The target is thiosulfate sulfurtransferase like domain containing 1, from Leporidae: MAGGARAPSSAPTVSLPELRSLLAAGRARLFDVRSREEAAAGTIPGALNIPVSELESALQMEPAAFQARYSAQKPTLEEENLVFFCQMGRRGSQAAQLARKLGYTGARNYAGAYREWLEQQG

The starting antibody Fv has a heavy chain (HC) and a light chain (LC), each numbered sequentially: VH: QVQLQESGPGLVKPSETLSLTCAVSGHTITRRDFWGWIRQPPGRGLEWIGSIYNRGITYTNPSLKSRATISVDTSKNQFSLKLNSVTAADTAVYYCARINRAYLMLDYWGQGTLVTVSS VL: DIQLTQSPSFLSASVGDRVTIICRASQGIDLDLAWYQQKPGKAPKLLIYAVDKLQSGVPSRFSGSGSGTEFTLTISSLQPEDFATYYCQQSFSLRFTFGQGTKVEIK

Folding the sequences together gives this model.
Amino acid sequence: MAGGARAPSSAPTVSLPELRSLLAAGRARLFDVRSREEAAAGTIPGALNIPVSELESALQMEPAAFQARYSAQKPTLEEENLVFFCQMGRRGSQAAQLARKLGYTGARNYAGAYREWLEQQG
Amino acid sequence: QVQLQESGPGLVKPSETLSLTCAVSGHTITRRDFWGWIRQPPGRGLEWIGSIYNRGITYTNPSLKSRATISVDTSKNQFSLKLNSVTAADTAVYYCARINRAYLMLDYWGQGTLVTVSS
Amino acid sequence: DIQLTQSPSFLSASVGDRVTIICRASQGIDLDLAWYQQKPGKAPKLLIYAVDKLQSGVPSRFSGSGSGTEFTLTISSLQPEDFATYYCQQSFSLRFTFGQGTKVEIK
């Protein structure tokens, strides 16, 4: 039996206006957790693509290995504004929850997701 | 309102290339638009052929074994399908469609054109 | 490759009946599921997208639900004009798959 009731949970979220502000200020690291095929067809500018299926492994690897694999510095546990998103919101929520469980307390979900980004960008 | 219309030969000989064009009206094609091709053999279900996405990136149905090529001609406001090495199994009604960028569904369809592969 | 299996493949029902069509995916597809109606000789018409969002102009008797790998299309009170074949479609990771279709006949 489960050790307790599984409650609905969601990672903290960030709204589109706040995300735009953070990106304009250079204050957020943005992670596209969709598949490589999805990201290749377009993503939010500056996003690093790490499919949700490999995110746990990615966040647990050595910093040098992360740099070699993703051509970016591995986030530190203390970084604020680690923002995860996907197409519709569910994978982004999974990603932010996973990152927080691994100690990344600055992880948040862009719940509006790529669909909202595209709708609002026209 | 966006309207789509397929055109091309209705009869293609085996081993040749099936070529179809989709004319788009009510909308000027941009490199950000997503377009798809779907077919339906007579009396059968719908089968995705392939799609063209941002910057011309294409993905096609693996069952077609790389025989399908999709392209966009912005100067003519059209996109196209080429399916090479056709057989009788490629006989179908061919549809072009717009893929909604945000929700990835097929919100506008052409009326369909029957292509028969026969000698 | 994500397979979609619809059930039933064929059904016959009376006007006024509640009709439910099930679409089952071979793996999770998030909310990337749509439903289409196709009448003989016509192109498919979008009914539902993102699992449960009703396309503009579609009668409210149509609704969608589901999550994970199982999704439903419901017609709350079947009308004579609802005679058609219905398809589910997934677009997860920009690759499309259609279910095999469900033909609905009115008794």

All structures and binding effects described here are computed predictions, not laboratory measurements.

The first design is HC p.Asn54Asp + LC p.Asp30Val. HC Asn54 rests against target Ala41, while LC Asp30 lies against target Arg90 and forms a salt bridge with target Arg91. The predicted verdict is a severely impaired binder. No reliable complex emerges, so the new contacts are unknown. Valine cannot pair with arginine's positive charge, which is a plausible cause, though the new HC charge may also matter.

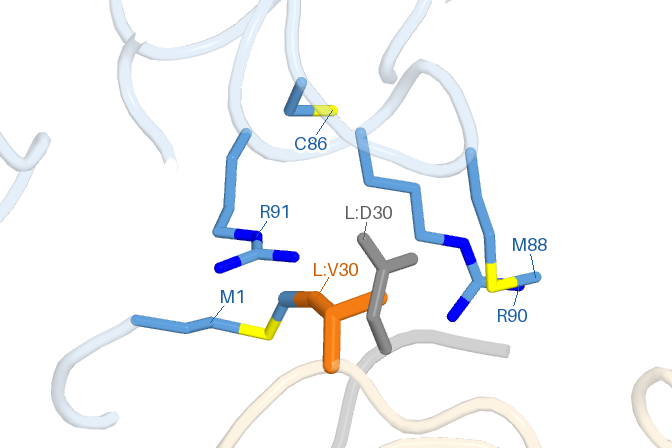
LC p.Asp30Val near target Met88, Arg90 and Arg91, with the old side chain gray, the new one orange and target residues blue. Only one of the repeated predictions is pictured each time, with dashes for its possible hydrogen bonds; the text goes by what most predictions agree on, which may be fewer bonds.

Again from the starting sequence comes HC p.Tyr59Ser + HC p.Arg101Ala + LC p.Asp32Phe. HC Tyr59 hydrogen-bonds to the backbone of target Glu37, HC Arg101 touches target Leu118, and LC Asp32 meets target Met88 close to target Glu38. Versus the best design so far, this one is predicted to bind far worse. Its placement on the target is uncertain. Shortening the HC side chains may remove support, or the phenylalanine may crowd the interface.

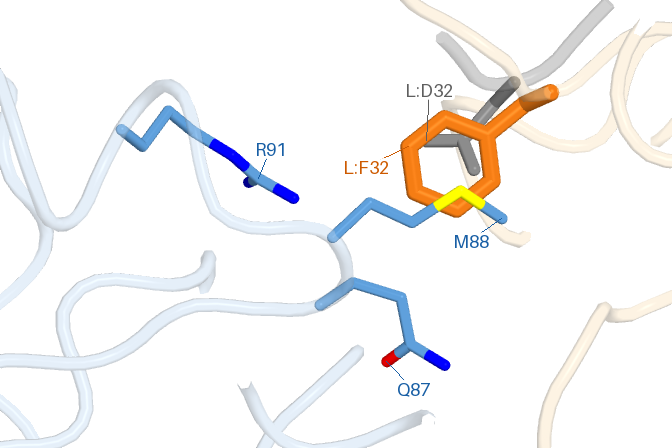
LC p.Asp32Phe with target Gln87, Met88 and Arg91.

LC p.Asp30Pro + LC p.Phe92Ser replaces the aspartate that pairs with target Arg91 and the ring that leans on that same arginine. The modelled outcome is a greatly destabilized complex, with no dependable binding geometry. Target Arg91 probably loses both its charge partner and its cover, and proline may also distort the loop.

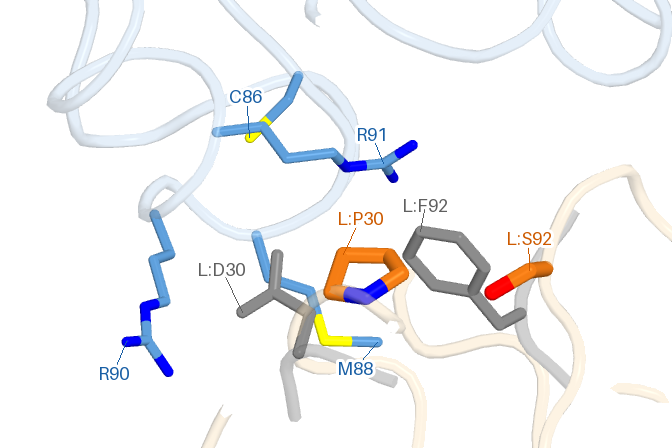
LC p.Asp30Pro + LC p.Phe92Ser with target Met88, Arg90 and Arg91.

In LC p.Phe92Tyr + LC p.Leu94Trp, the original residues contact target Arg91 and Glu38, respectively. Adding these substitutions should make binding much weaker. The antibody cannot be placed with confidence, so contacts offer no explanation. Both side chains grow, and this part of CDR-L3 may lack room for them.

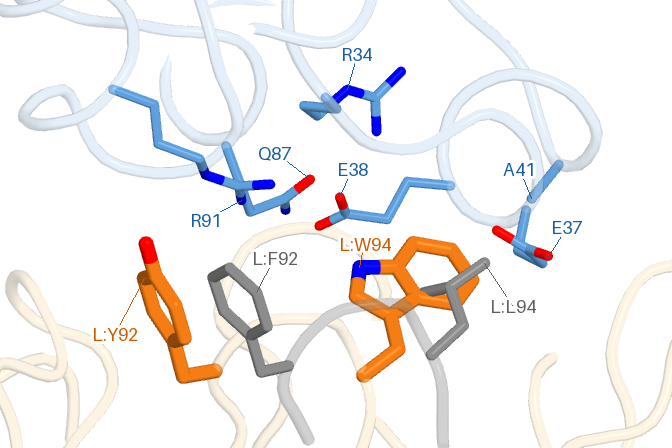
LC p.Phe92Tyr + LC p.Leu94Trp with target Glu37, Glu38 and Arg91.

Next is LC p.Leu31Gly + LC p.Asp32Thr. Both original residues touch target Met88, and the aspartate sits near the similarly charged target Glu38. In terms of predicted binding, this is an improvement, and it becomes the best design so far. LC Gly31 makes no lasting contact, while LC Thr32 still meets target Met88. Neutral threonine likely relieves the repulsion between the acids, although glycine's flexibility could contribute too.

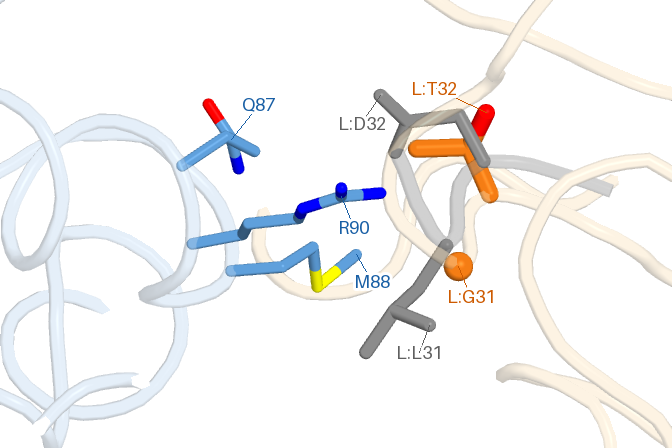
LC p.Leu31Gly + LC p.Asp32Thr with target Gln87, Met88 and Arg90.

On that background comes HC p.Ala102Gly + LC p.Ser93Arg. HC Ala102 touches target Arg115 and hydrogen-bonds through its backbone to target Gln87. LC Ser93 hydrogen-bonds to target Ser35 and lies against target Glu38. The computed verdict is a strongly impaired binder, and the pair is dropped. HC Gly102 keeps the backbone bond but loses target Arg115. LC Arg93 gains a salt bridge to target Glu37 and touches target Ser35 without bonding to it. The new charge pair apparently cannot repay what the small residues provided.

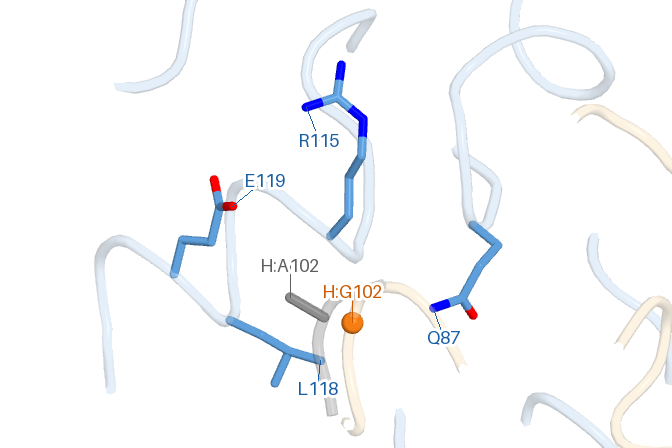
HC p.Ala102Gly with target Gln87, Arg115, Leu118 and Glu119.

HC p.Asn54Tyr + HC p.Arg101Met alters residues that now hydrogen-bond to the target backbone, the asparagine at Ala41 and the arginine at Gly122. The arginine also rests on target Leu118. Against the best design so far, the variant is expected to bind much worse. HC Tyr54 still contacts target Ala41, and HC Met101 only grazes target Gln87 and Leu118. Both hydrogen bonds disappear, suggesting that greasier side chains are poor substitutes for these polar ones.

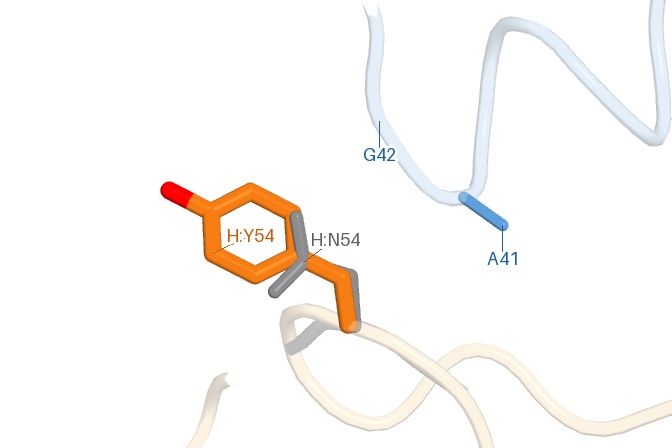
HC p.Asn54Tyr with target Ala41 and Gly42.

HC p.Tyr103Phe + HC p.Leu104Val lies in CDR-H3. The tyrosine nestles against target Met88, Arg115 and Glu119 and hydrogen-bonds to that glutamate, while the leucine covers target Gln87. The pair is predicted to destabilize the complex greatly. HC Phe103 loses target Glu119, and HC Val104 hardly reaches target Gln87. HC Ala102 picks up contact with target Glu119, but HC Arg101 loses its bond to target Gly122. The missing hydroxyl and shorter side chain may together loosen the loop's fit.

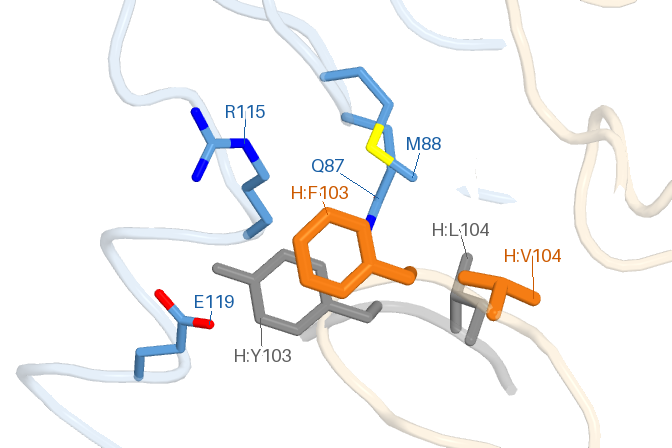
HC p.Tyr103Phe + HC p.Leu104Val with target Gln87, Met88, Arg115 and Glu119.

HC p.Ala102Thr + HC p.Tyr103Phe changes the same tyrosine along with the alanine that meets target Gln87 and Arg115. These substitutions should weaken binding considerably. HC Thr102 touches target Arg115 but lacks the backbone bond to target Gln87, and HC Phe103 retains only target Met88. Branched threonine may displace the backbone, compounding the loss of the tyrosine hydroxyl.

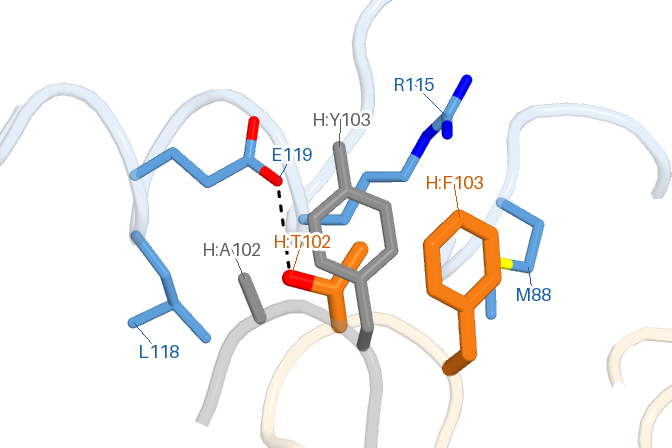
HC p.Ala102Thr + HC p.Tyr103Phe with target Met88, Arg115 and Glu119.

The next design is HC p.Phe34His + LC p.Ser93Asn. HC Phe34 just brushes target Ala41, while LC Ser93 bonds to target Ser35 and touches target Glu38. For modelled binding, this is a step forward, and both substitutions are kept. HC His34 remains marginal, and LC Asn93 preserves the hydrogen bond while no longer resting on target Glu38. A compact polar residue seems to suit target Ser35, but the contacts do not explain the gain.

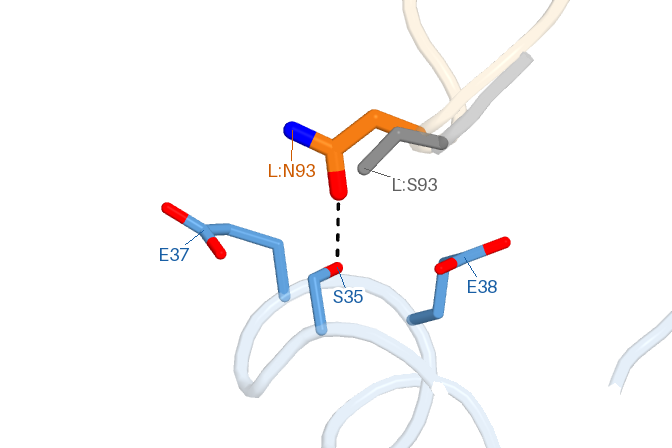
LC p.Ser93Asn with target Ser35, Glu37 and Glu38.

HC p.Ile57Leu + HC p.Tyr103Phe follows. The isoleucine skims target Ala40 and Ala41, and the tyrosine now hydrogen-bonds to both target Arg115 and Glu119. The prediction is an impaired binder. HC Leu57 sits more closely on the alanines, and HC Phe103 keeps the ring's packing without its hydrogen bonds. HC Tyr59 also loses its bond to target Glu37, and LC Thr32 its contact with target Met88. Every design containing HC Phe103 fares worse, which points to the hydroxyl, although that substitution is never tested alone.

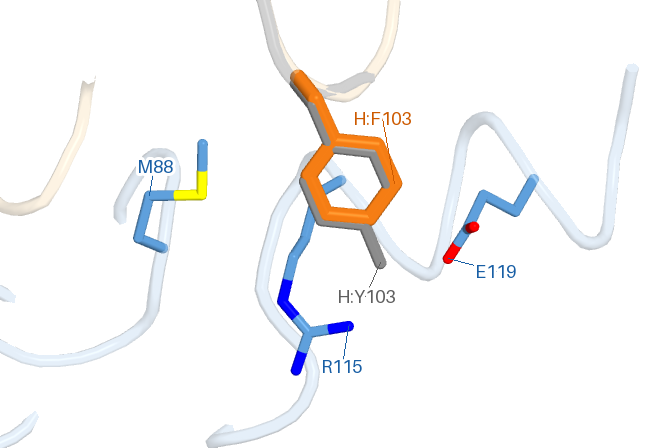
HC p.Tyr103Phe with target Met88, Arg115 and Glu119.

In HC p.Tyr59Ser + LC p.Ser91His + LC p.Phe92Glu, the outgoing tyrosine touches and bonds to target Glu37, the serine has no stable target contact, and the phenylalanine leans on target Arg91. This design is predicted to bind about as well as the best design so far and is not adopted. Neither HC Ser59 nor LC His91 holds a contact, while LC Glu92 stays against target Arg91. LC Asp30 gains packing on target Met88 and bonds to the backbone of target Gln87 and Met88, which may offset the loss of the tyrosine.

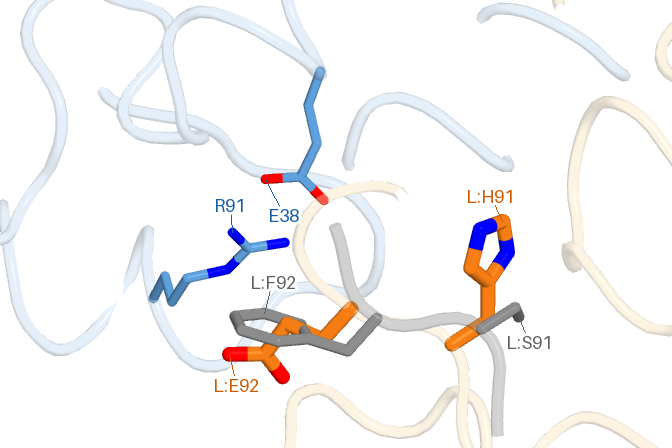
LC p.Ser91His + LC p.Phe92Glu with target Glu38 and Arg91.

HC p.Arg32Leu + LC p.Asp30Ala replaces an arginine in glancing contact with target Gly122 and the aspartate salt-bridged to target Arg91. The computed result is a far less stable complex, with no trustworthy arrangement of the partners. As with valine and proline at LC position 30, the missing carboxylate is a likely cause, though the HC substitution may share responsibility.

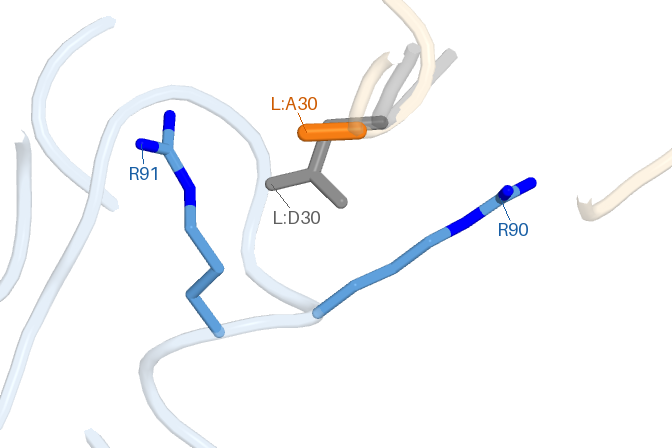
LC p.Asp30Ala with target Arg90 and Arg91.

Next comes HC p.His34Asn + HC p.Asn100His + LC p.Phe92Leu. HC His34 scarcely meets target Ala41, HC Asn100 has no consistent target contact, and LC Phe92 lies on target Arg91. In predicted binding, this improves on the best design so far, and all three substitutions carry forward. Neither new HC residue engages the target steadily, and LC Leu92 only brushes target Glu38 and Arg91. LC Asp30, however, gains packing on target Met88 and bonds to the backbone of target Met88 and Arg90. Meanwhile, HC Asn54 and Arg101 lose their packing on target Ala41 and Leu118. The benefit may be indirect: LC Asp30 also gains contacts in the design with LC Glu92, so removing the ring could help it settle.

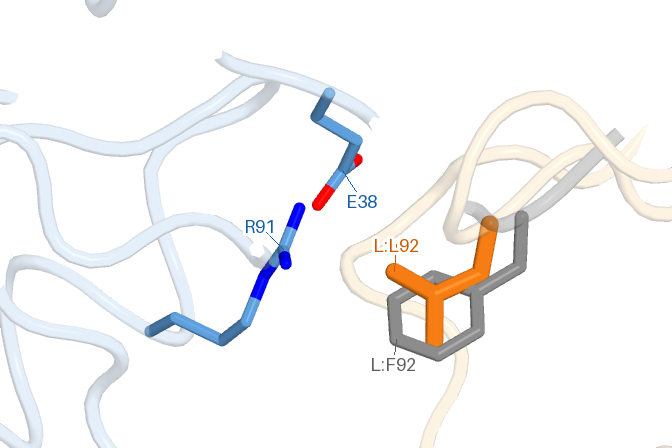
LC p.Phe92Leu with target Glu38 and Arg91.

That design then receives LC p.Asp30Phe + LC p.Gly31Asp + LC p.Leu94Lys. LC Asp30 now bonds to the backbone of target Gln87, Met88, Arg90 and Arg91 while keeping its salt bridge. LC Gly31 lightly touches target Met88 and Arg90, and LC Leu94 rests on target Glu38. Adding these substitutions should make binding far weaker, and they are discarded. No credible bound structure is available to inspect. Phenylalanine cannot reproduce the aspartate's hydrogen bonds, and an acid one position along apparently fails to compensate, though the lysine may also fit poorly.

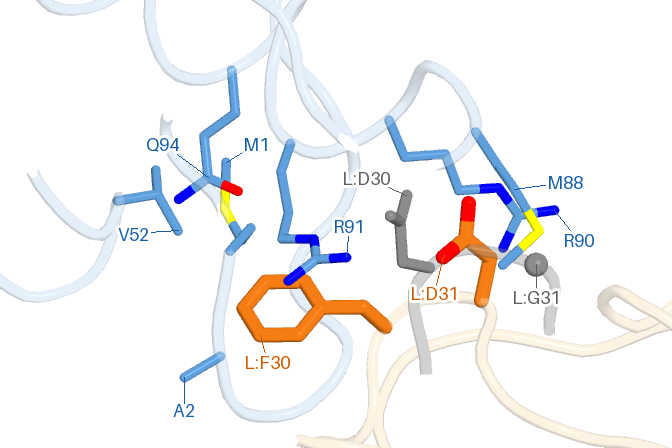
LC p.Asp30Phe + LC p.Gly31Asp with target Met88, Arg90, Arg91 and Gln94.

The best design overall carries HC p.Phe34Asn + HC p.Asn100His + LC p.Leu31Gly + LC p.Asp32Thr + LC p.Phe92Leu + LC p.Ser93Asn. It has a confidently modelled interface and is predicted to bind far better than the start.

Its sequence is: VH: QVQLQESGPGLVKPSETLSLTCAVSGHTITRRDNWGWIRQPPGRGLEWIGSIYNRGITYTNPSLKSRATISVDTSKNQFSLKLNSVTAADTAVYYCARIHRAYLMLDYWGQGTLVTVSS VL: DIQLTQSPSFLSASVGDRVTIICRASQGIDGTLAWYQQKPGKAPKLLIYAVDKLQSGVPSRFSGSGSGTEFTLTISSLQPEDFATYYCQQSLNLRFTFGQGTKVEIK

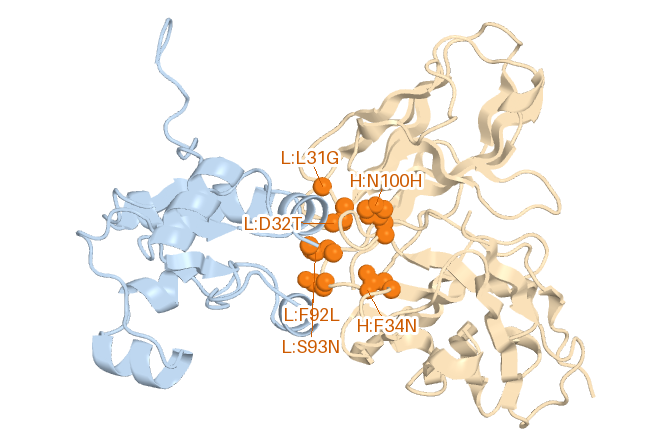
The final complex, with the target pale blue, the binder pale orange and side chains that differ from the start as orange spheres.

Against this target, the predictions favor aspartate at LC position 30, where it pairs with target Arg91 and hydrogen-bonds to the adjoining backbone. They also favor HC Ala102, Tyr103 and Leu104, which present a small residue, a hydroxyl-bearing ring and an aliphatic side chain to target Gln87, Met88, Arg115 and Glu119. Near target Ser35 and Glu38, the preferred pattern is a small neutral residue at LC 32, a compact hydrogen-bonding one at LC 93 and leucine at LC 94. LC 92 need not be aromatic.

HC Arg32, Asn54 and Tyr59 add hydrogen bonds to the target backbone, although the tyrosine appears replaceable in at least one combination, and HC Ile57 covers target Ala40 and Ala41. The predictions disfavor designs that remove the LC Asp30 carboxylate or the HC Tyr103 hydroxyl, replace HC Asn54 or Arg101, or put large side chains at LC 32, 93 or 94. Because the substitutions always come in groups, each of these single-position preferences remains an inference.